Q: The target is a thioesterase from Myxococcota, and the binder is a 78-residue minibinder. Which target residue stands out most at the site they share?
Target sequence: MLSYLARIIPAYLRAWAARDRTQVSRLQQRVWPTQIDLNMHMNQSVYPQVMEAGRLDLVVRSGALNAWRAQGATVVMAHQHITYRRELRLGAAYLLDTRAVGVDGRILLLESHFLVGERVHAAARVGLLSVGPDGVLSAEAVAAMAAPYLVEALEVEDWRVVGDAVEATVG
Starting binder: SSREEAEAELEAALSERRRMMEENGIDYDLVFNEAQANELTPEREAAIVEFGKLAFSNEDFKELEKRIMELLLYLLAQ

This is the structural model for those sequences.
């Protein structure tokens, strides 16, 4: 119990202390032995879990977590589209870039990129609903809550596949 | 190792979240199933509303969500 608390509490405090009010999360990551399939590549089921953690880092680092809690809101995934371009092998180092890029009605739009150098290994568009004790937050509430945190999408050569699918759905 | 222990603790916490939701009549897969996340149906929205009620009324569930967040942040820091 004490060892557990010594691990968990400092990690949360380190994330909070590293909070620099930036509106982009960029996390250096590595593929661990517990994350691979029989072919020694990161299992596709791991990508959403890592992406969730990246979104958590974003909202803690940016201050959005406190703002959502002050409104009595949490988030739930409305939709997720992941494109896998290149595998991530055991021990591979990659950068996870997470950013909020827009709002579509009640849905906050985030993008996640798994980068090795300049290469995109995977990319995703995630739509989040905000929900409180009285139901799903309105489009007006979401727009107001999100506005301070929206940034330009990451510009990458391989994004077109994910972006085209999302644009066609929206458009 | 400590990373493997944290990963196991996270998996257990996620399983407990499923159990608590199901015990409260909330379809976990409708709320969190990524295969169905591409469409927001009225049935799914109703499940999400019930999830919100649980998440803001049940102290044990709030503590579980906090533990999940802390484990995720710990694993990212490694």
């Amino acid at each position: 119990m004490l060892s557990y608390l010594a691990r968990i509490i400092p990690a949360y405090l380190r994330a909070w202390a590293a909070r620099d009010r930036t509106q982009v999360s960029r996390l250096q990551q590595r593929v661990w032995p517990t994350q691979i399939d029989l072919n020694m590549h990161m299992n596709q089921s791991v990508y959403p879990q890592v992406m969730e953690a990246g979104r958590l880092d974003l909202v803690v680092r940016s201050g959005a977590l406190n703002a959502w809690r002050a409104q009595g809101a949490t988030v739930v995934m409305a939709h997720q589209h992941i494109t896998y371009r290149r595998e991530l092998r055991l021990g591979a180092a990659y950068l996870l870039d997470t950013r909020a890029v827009g709002v579509d009605g009640r849905i906050l739009l985030l993008e996640s990129h798994f980068l090795v150098g300049e290469r995109v290994h995977a990319a995703a568009r995630v739509g989040l609903l905000s929900v409180g004790p009285d139901g799903v937050l309105s489009a007006e509430a979401v727009a107001a809550m999100a506005a301070p945190y929206l940034v330009e999408a990451l510009e990458v050569e391989d994004w077109r596949v994910v972006g085209d699918a999302v644009e066609a759905t929206v458009g | 190792s400590s990373r493997e222990e944290a990963e196991a603790e996270l998996e257990a916490a996620l399983s407990e979240r499923r159990r608590m939701m199901e015990e409260n009549g909330i379809d976990y897969d409708l709320v969190f199933n990524e295969a169905q996340a591409n469409e927001l149906t009225p049935e799914r929205e109703a499940a999400i509303v019930e999830f919100g009620k649980l998440a803001f009324s049940n102290e044990d569930f709030k503590e579980l969500e906090k533990r999940i967040m802390e484990l995720l942040l710990y694993l990212l820091a490694q």

A: The target's H79. It lies on a strand running M77, A78, H79, Q80, H81, so two histidines flank a glutamine beside an otherwise greasy surface. In the starting model, A37 in the binder's loop touches H79, while R44 in binder helix 2 hydrogen-bonds to the backbone of the target's M77 and A78. Binder helix 3 lies across target helices that include E52, A53 and L56. These structures, and the binding verdicts drawn from their interfaces, are computed, not measured. Whether any of these designs really binds is unknown.

Q: Start with helix 3 of the binder. What's the likely effect of L72→K?

A: Likely a gain in binding, by prediction. L72 packs against the target's E52, A53 and L56. K72 gives up A53 but stays against E52 and L56, and adds a salt bridge to E52. A plausible reason is charge: lysine can pair with that glutamate, and leucine cannot. L72→K joins the template.

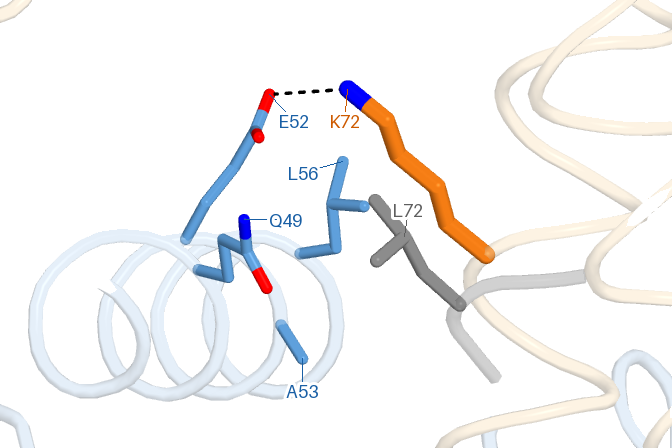
L72→K, with the old side chain in gray, the new one in orange and the target's Q49, E52, A53 and L56 in blue. The close-ups each come from a single predicted structure, whose polar contacts are dashed; the text goes by what most predictions agree on, which may be fewer bonds.

Q: I would like to ask, if you don't mind, whether A37→E + M69→F is bad news for the binding of the binder.

A: No, it's predicted to be good news. In the template, loop residue A37 makes no lasting contact, whereas E37 hydrogen-bonds to the target's H81 and to the backbone of I82. In helix 3, M69 rests on the target's L65, and F69 reaches both L56 and L65. The binder also shifts in its modelled position, so the gain can't be assigned to either mutation. The larger aromatic ring may help cover the greasy patch. Both mutations are carried forward.

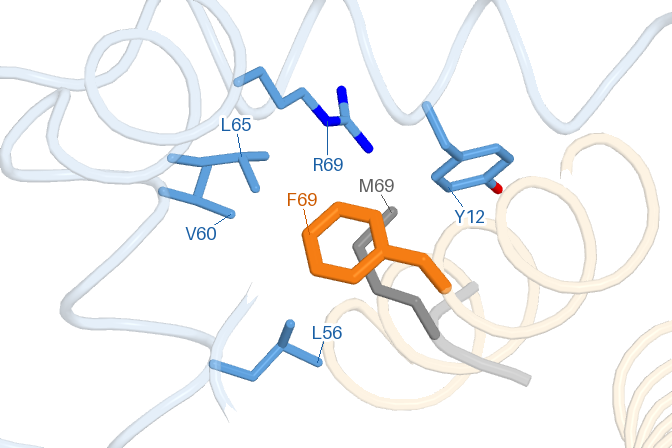
M69→F beside the target's Y12, L56, V60, L65 and R69.

Q: Real talk, is E5→K in helix 1 bad news for binding?

A: No, it's neutral news: predicted binding stays about the same. E5 only grazes the target's L5, and K5 finds no lasting partner. Reversing a charge probably matters little where the side chain has so little to touch. The template keeps E5.

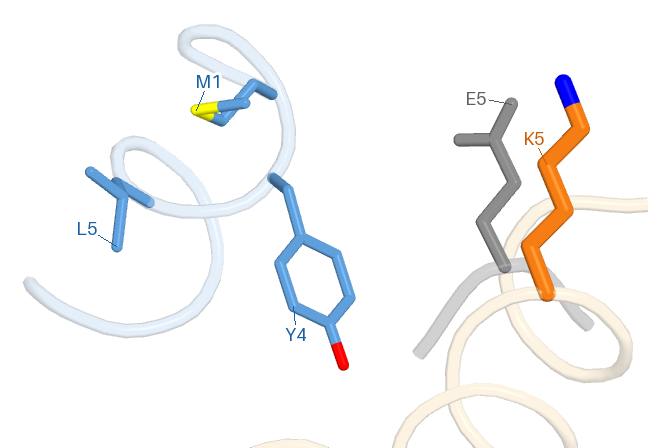
E5→K near the target's M1, Y4 and L5.

Q: If the N38→V + K66→E variant were made, would it lose grip on the target?

A: No, its grip is predicted to tighten. Loop residue N38 pairs backbone to backbone with the target's Q80, and its side chain also hydrogen-bonds to Q80's backbone. V38 loses that side-chain bond, keeps the backbone pairing, and packs on M77 as well as H79 and Q80. In helix 3, K66 has no settled contact, while E66 forms a salt bridge with the target's R69, as opposite charges can. The two mutations come together, so their shares are unknown. Both enter the template.

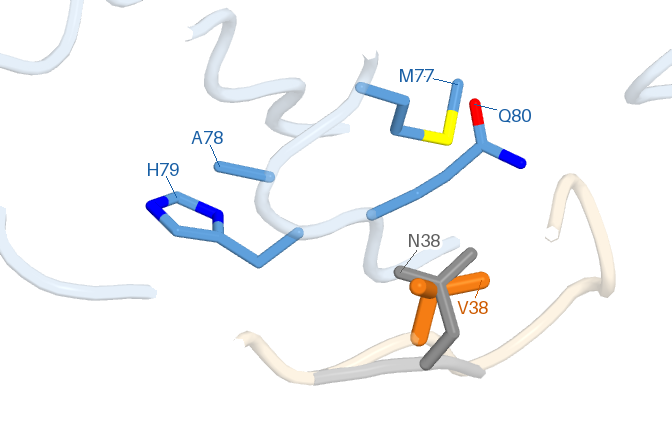
N38→V against the target's M77, A78, H79 and Q80.

Q: Could E39→N + I48→D give the binder a tighter hold on the target?

A: No, a far looser hold is predicted. I48 in helix 2 packs on the target's V76 and V131, and E39 in the loop makes only slight contact with A78, H79 and H81. With both changed, the model no longer settles on a reliable placement, so the new contacts can't be read. A charged aspartate facing two valines is the likelier culprit, though the pair doesn't prove it. The template stays put.

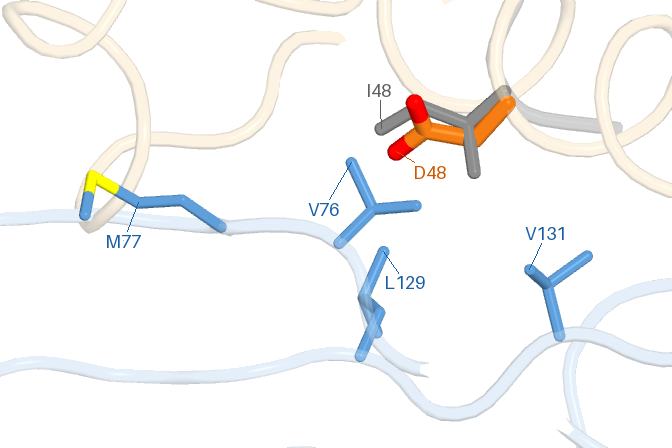
I48→D laid onto the earlier design's pose, with the target's V76, M77, L129 and V131.

Q: Might the V38→P + L73→E variant be expected to bind the target more poorly?

A: Yes, much poorer binding is expected. V38 loses its backbone pairing with the target's Q80 and keeps only H79 when it becomes proline. Nearby, L40's pairing with A78 disappears too. In helix 3, L73 packs on the target's L56 and V60, but E73 holds nothing lasting. Proline lacks a backbone N–H, which may disturb the loop's pairing, but the blame can't be divided between the two. Neither mutation is kept.

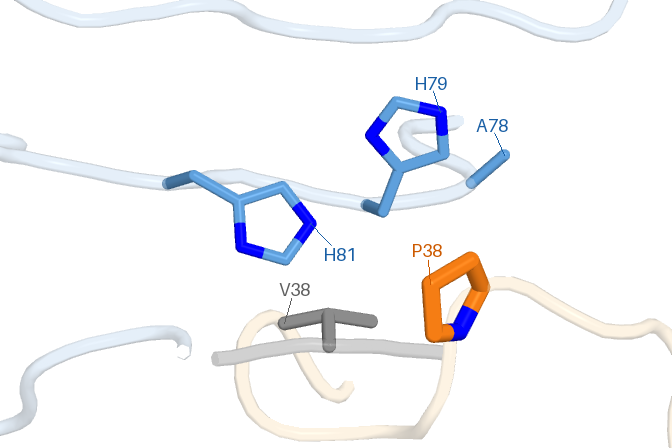
V38→P, with the old binder laid onto the new pose, near the target's A78, H79 and H81.

Q: What's the likely effect of E34→K + I48→L?

A: Likely a loss in binding, by prediction. Loop residue E34 sits near the target's E52, a like charge, and K34 moves to M77 instead. L48 still touches V76 but trades V131 for V136. Meanwhile E37 loses its contacts with H81, and A35 loses its backbone hydrogen bond to Q80. Those losses may outweigh any charge relief, though neither mutation is tested alone here. The template is unchanged.

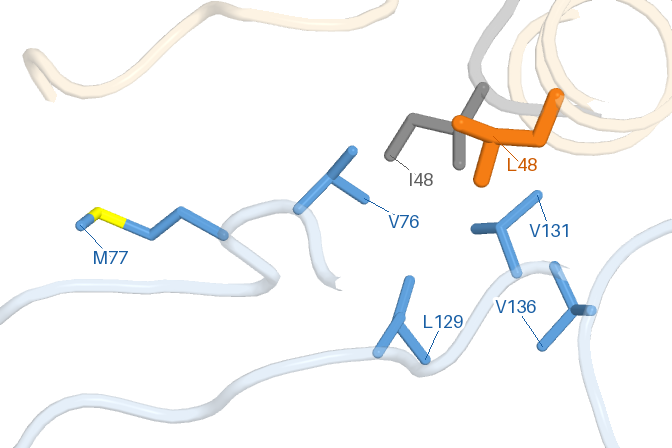
I48→L beside the target's V76, M77, L129, V131 and V136.

Q: I would like to ask, if you don't mind, whether E70→D + L76→F is bad news for the binding of the binder.

A: Neither good nor bad: predicted binding is about the same. Both residues are in helix 3. E70 has no firm contact, while D70 hydrogen-bonds to the target's Y4 and Y12 and packs on I8. L76 packs on A53 and D57, but F76 only skims the surface. The gain at one position may offset the loss at the other. The template carries on as before.

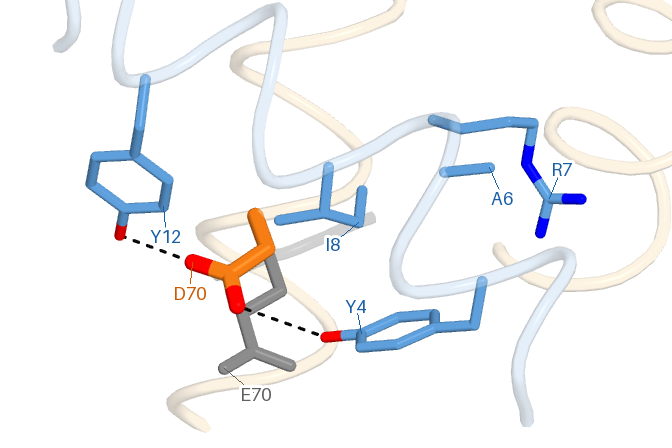
E70→D near the target's Y4, A6, R7, I8 and Y12.

Q: Real talk, is E39→D bad news for binding?

A: No, neutral news again, as predicted. E39 brushes the target's A78, H79 and H81, and D39 makes a hydrogen bond to H81. E37 also regains its bond to the backbone of I82. The contacts don't explain why these additions bring no predicted gain. E39 remains in the template.

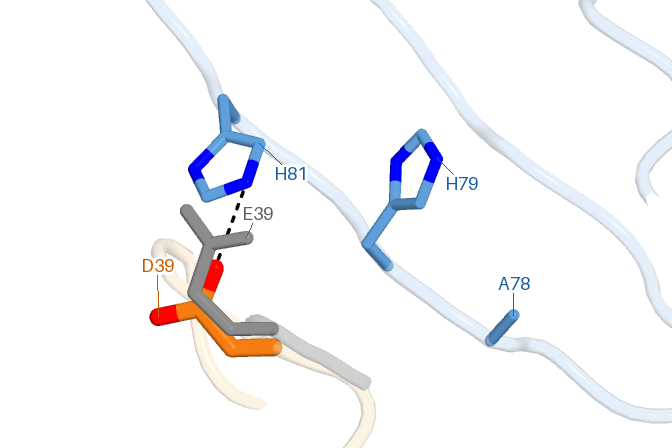
E39→D with the target's A78, H79 and H81.

Q: If the F51→W + Y74→F variant were made, would it lose grip on the target?

A: No, its grip is predicted to stay about the same. F51 in helix 2 packs on the target's V76, and W51 adds T74. In helix 3, Y74 has no lasting contact, while F74 packs on I8 and A11. Against that, V38 no longer packs on H79, nor I48 on V131, which may cancel the additions. Neither mutation is adopted.

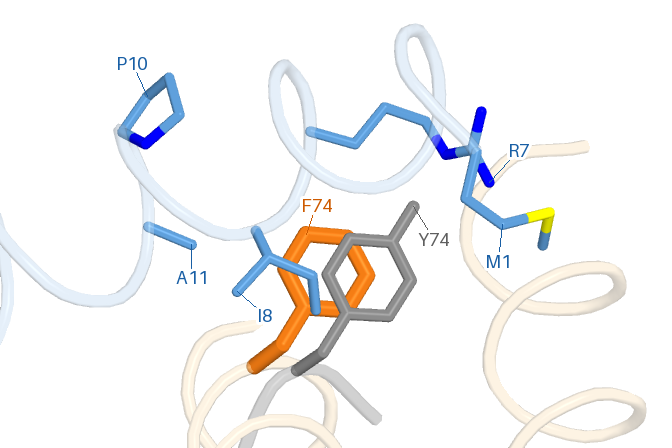
Y74→F near the target's M1, R7, I8, P10 and A11.

Q: Could A35→E, in the loop, give the binder a tighter hold on the target?

A: No, the predicted hold stays similar. A35 hydrogen-bonds to the target's Q80 through its own backbone, and E35 does the same. Since the backbone does the work, the side chain probably matters little here. The template keeps A35.

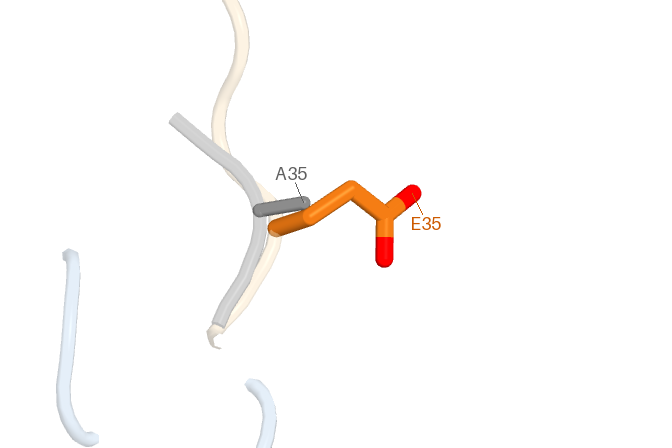
A35→E, with no target residue close enough to be drawn.

Q: Might the K53→H + Y74→S variant be expected to bind the target more poorly?

A: No, binding should be similar, by prediction. In helix 2, lysine and histidine alike only skim the target's G132 and P133. In helix 3, neither Y74 nor S74 makes a lasting contact. Both positions seem to be at the margin of the interface, which would explain the tolerance. The template is unaltered.

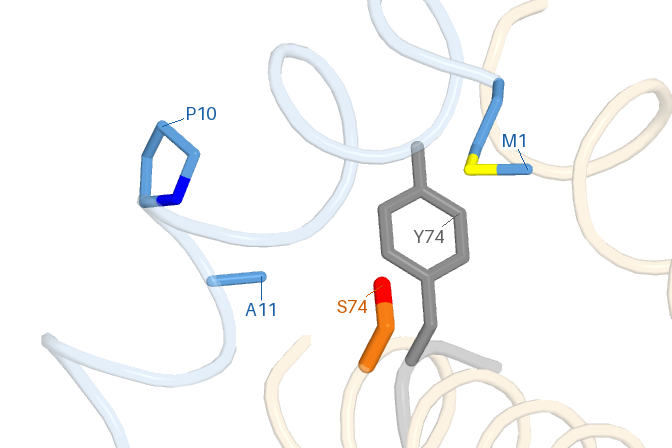
Y74→S near the target's M1, P10 and A11.

Q: What's the likely effect of E70→L?

A: Likely no real change, by prediction. E70 has no firm partner, whereas L70 packs on the target's I9, a natural match of greasy side chains. Elsewhere L73 loses its contact with V60, which may offset that. E70 stays.

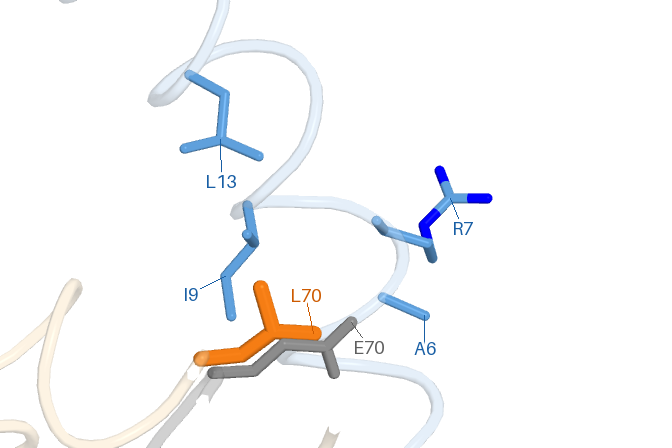
E70→L beside the target's A6, R7, I9 and L13.

Q: I would like to ask, if you don't mind, whether L73→V is bad news for the binding of the binder.

A: Neither good nor bad: about the same binding is predicted. L73 packs on the target's L56 and V60, while V73 packs on L13 and W16. Valine is smaller but still greasy, so it probably swaps one set of nonpolar contacts for another. The template retains L73.

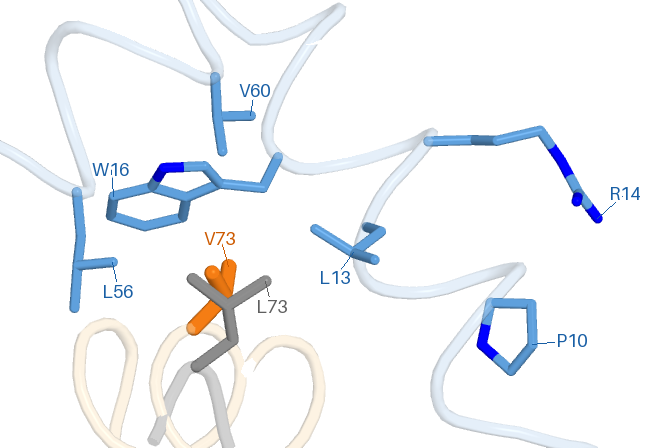
L73→V among the target's P10, L13, R14, W16, L56 and V60.

Q: Real talk, is F56→I in helix 2 bad news for binding?

A: Yes, predicted binding suffers. F56 spreads over the target's G72, A73, T74, G132 and P133, but I56 keeps only G132 and P133. Isoleucine is smaller and has no aromatic ring, so it likely covers less of this surface. This mutation is alone, so the predicted loss belongs to it. F56 stays.

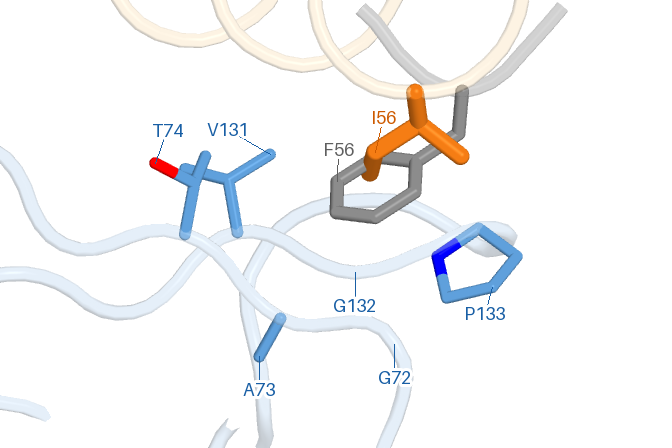
F56→I over the target's G72, A73, T74, V131, G132 and P133.

Q: If the E39→V + L40→D variant were made, would it lose grip on the target?

A: Yes, its grip is predicted to loosen greatly. L40, in the loop, pairs with the backbone of the target's A78 and packs on A78 and L129. D40 keeps none of this, the binder shifts, and E37 loses H81. A charged side chain likely fits poorly beside L129. V39 also loses E39's faint contacts, so the pair leaves some doubt. The template rejects both.

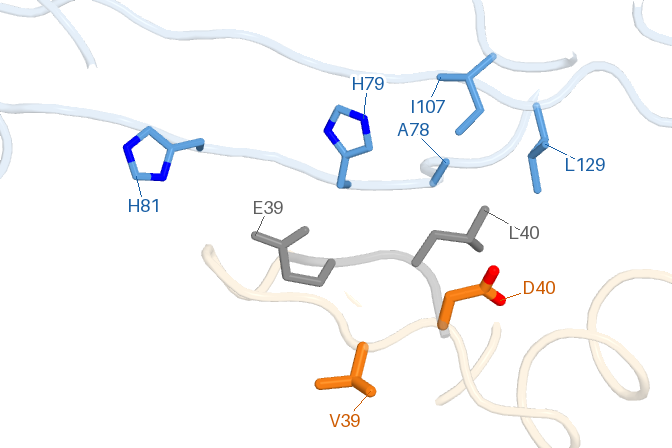
L40→D + E39→V near the target's A78, H79, H81, I107 and L129.

Q: Could Q36→E + A77→G give the binder a tighter hold on the target?

A: No, a similar hold is predicted. In the loop, Q36 and E36 both hydrogen-bond to the target's Y84 and pack on Q44, though E36 gives up P48. At the end of helix 3, A77 only grazes R14, and G77 touches nothing lasting. Keeping the Y84 bond may be why little changes. The template stands.

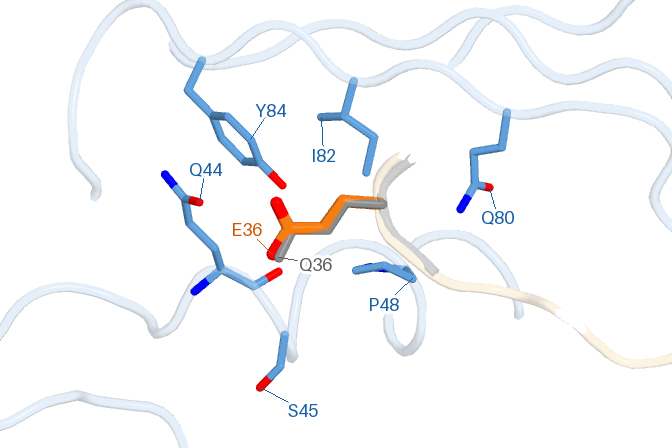
Q36→E with the target's Q44, S45, P48, Q80, I82 and Y84.

Q: Might the V38→L + R44→A variant be expected to bind the target more poorly?

A: Yes, far poorer binding is expected. V38 packs on the target's M77, H79 and Q80, and R44 hydrogen-bonds to the backbone of M77 and A78. With both changed, the model has no dependable placement for either. Alanine is too short and nonpolar to replace arginine's hydrogen bonds, a likely part of the loss, but leucine's share is unknown. V38 and R44 both stay.

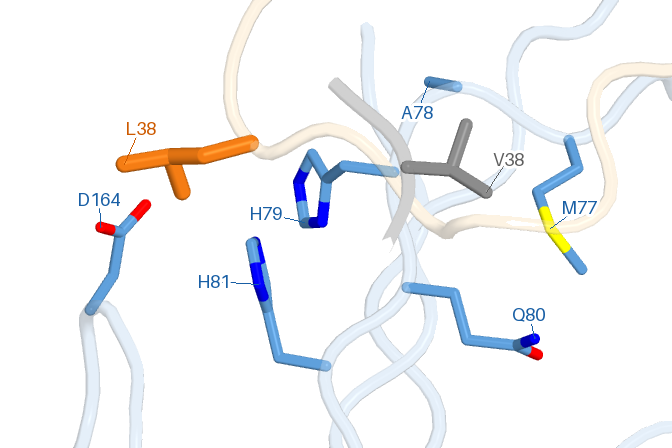
V38→L laid onto the earlier design's pose, with the target's M77, A78, H79, Q80, H81 and D164.

Q: Which design comes out best, then?

A: The template holding A37→E, N38→V, K66→E, M69→F and L72→K. Its predicted binding is far better than the starting design's.
Final binder: SSREEAEAELEAALSERRRMMEENGIDYDLVFNEAQEVELTPEREAAIVEFGKLAFSNEDFKELEERIFELKLYLLAQ

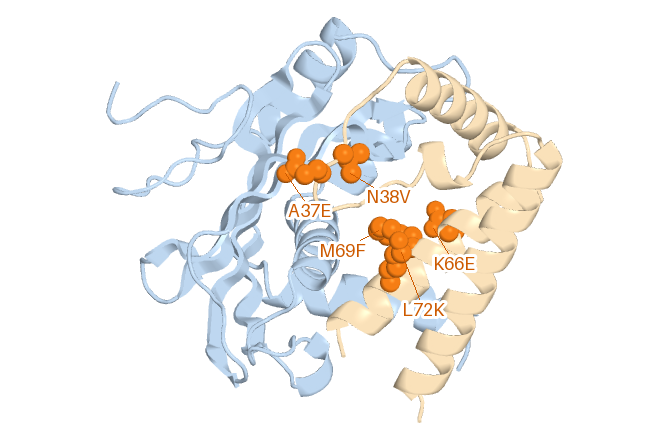
The whole final complex, with the target in pale blue, the binder in pale orange and the side chains that differ from the start as orange spheres.

Q: So what does this target want from a binder?

A: The predictions favor a loop that pairs with the target's 78–80 strand by backbone. Within it, V38 suits M77 and H79, E37 suits H81, and L40 covers A78 and L129. Proline or leucine at 38 and aspartate at 40 appear only in failing pairs, so they are best avoided, with some doubt.

On helix 2, the predictions favor R44 for the backbone of M77 and A78, and a greasy I48 against V76 and V131. Aspartate at 48 looks risky, and even leucine there comes with a loss, though both are tested in pairs. F56 has the clearest case: a broad aromatic covers the surface around G72 and P133, and isoleucine alone falls short.

On helix 3, the favored pattern mixes charge and grease: K72 for E52, E66 for R69, and F69 against L56 and L65. Position 73 accepts leucine or valine, while glutamate there appears only in a failing pair.

Positions 5, 35, 39 and 70 tolerate the single changes tried, so they look like poor places to seek large gains. An added contact, even a hydrogen bond, doesn't guarantee better predicted binding. The predictions favor protecting the strand pairing and greasy contacts first, then placing charges opposite E52 and R69.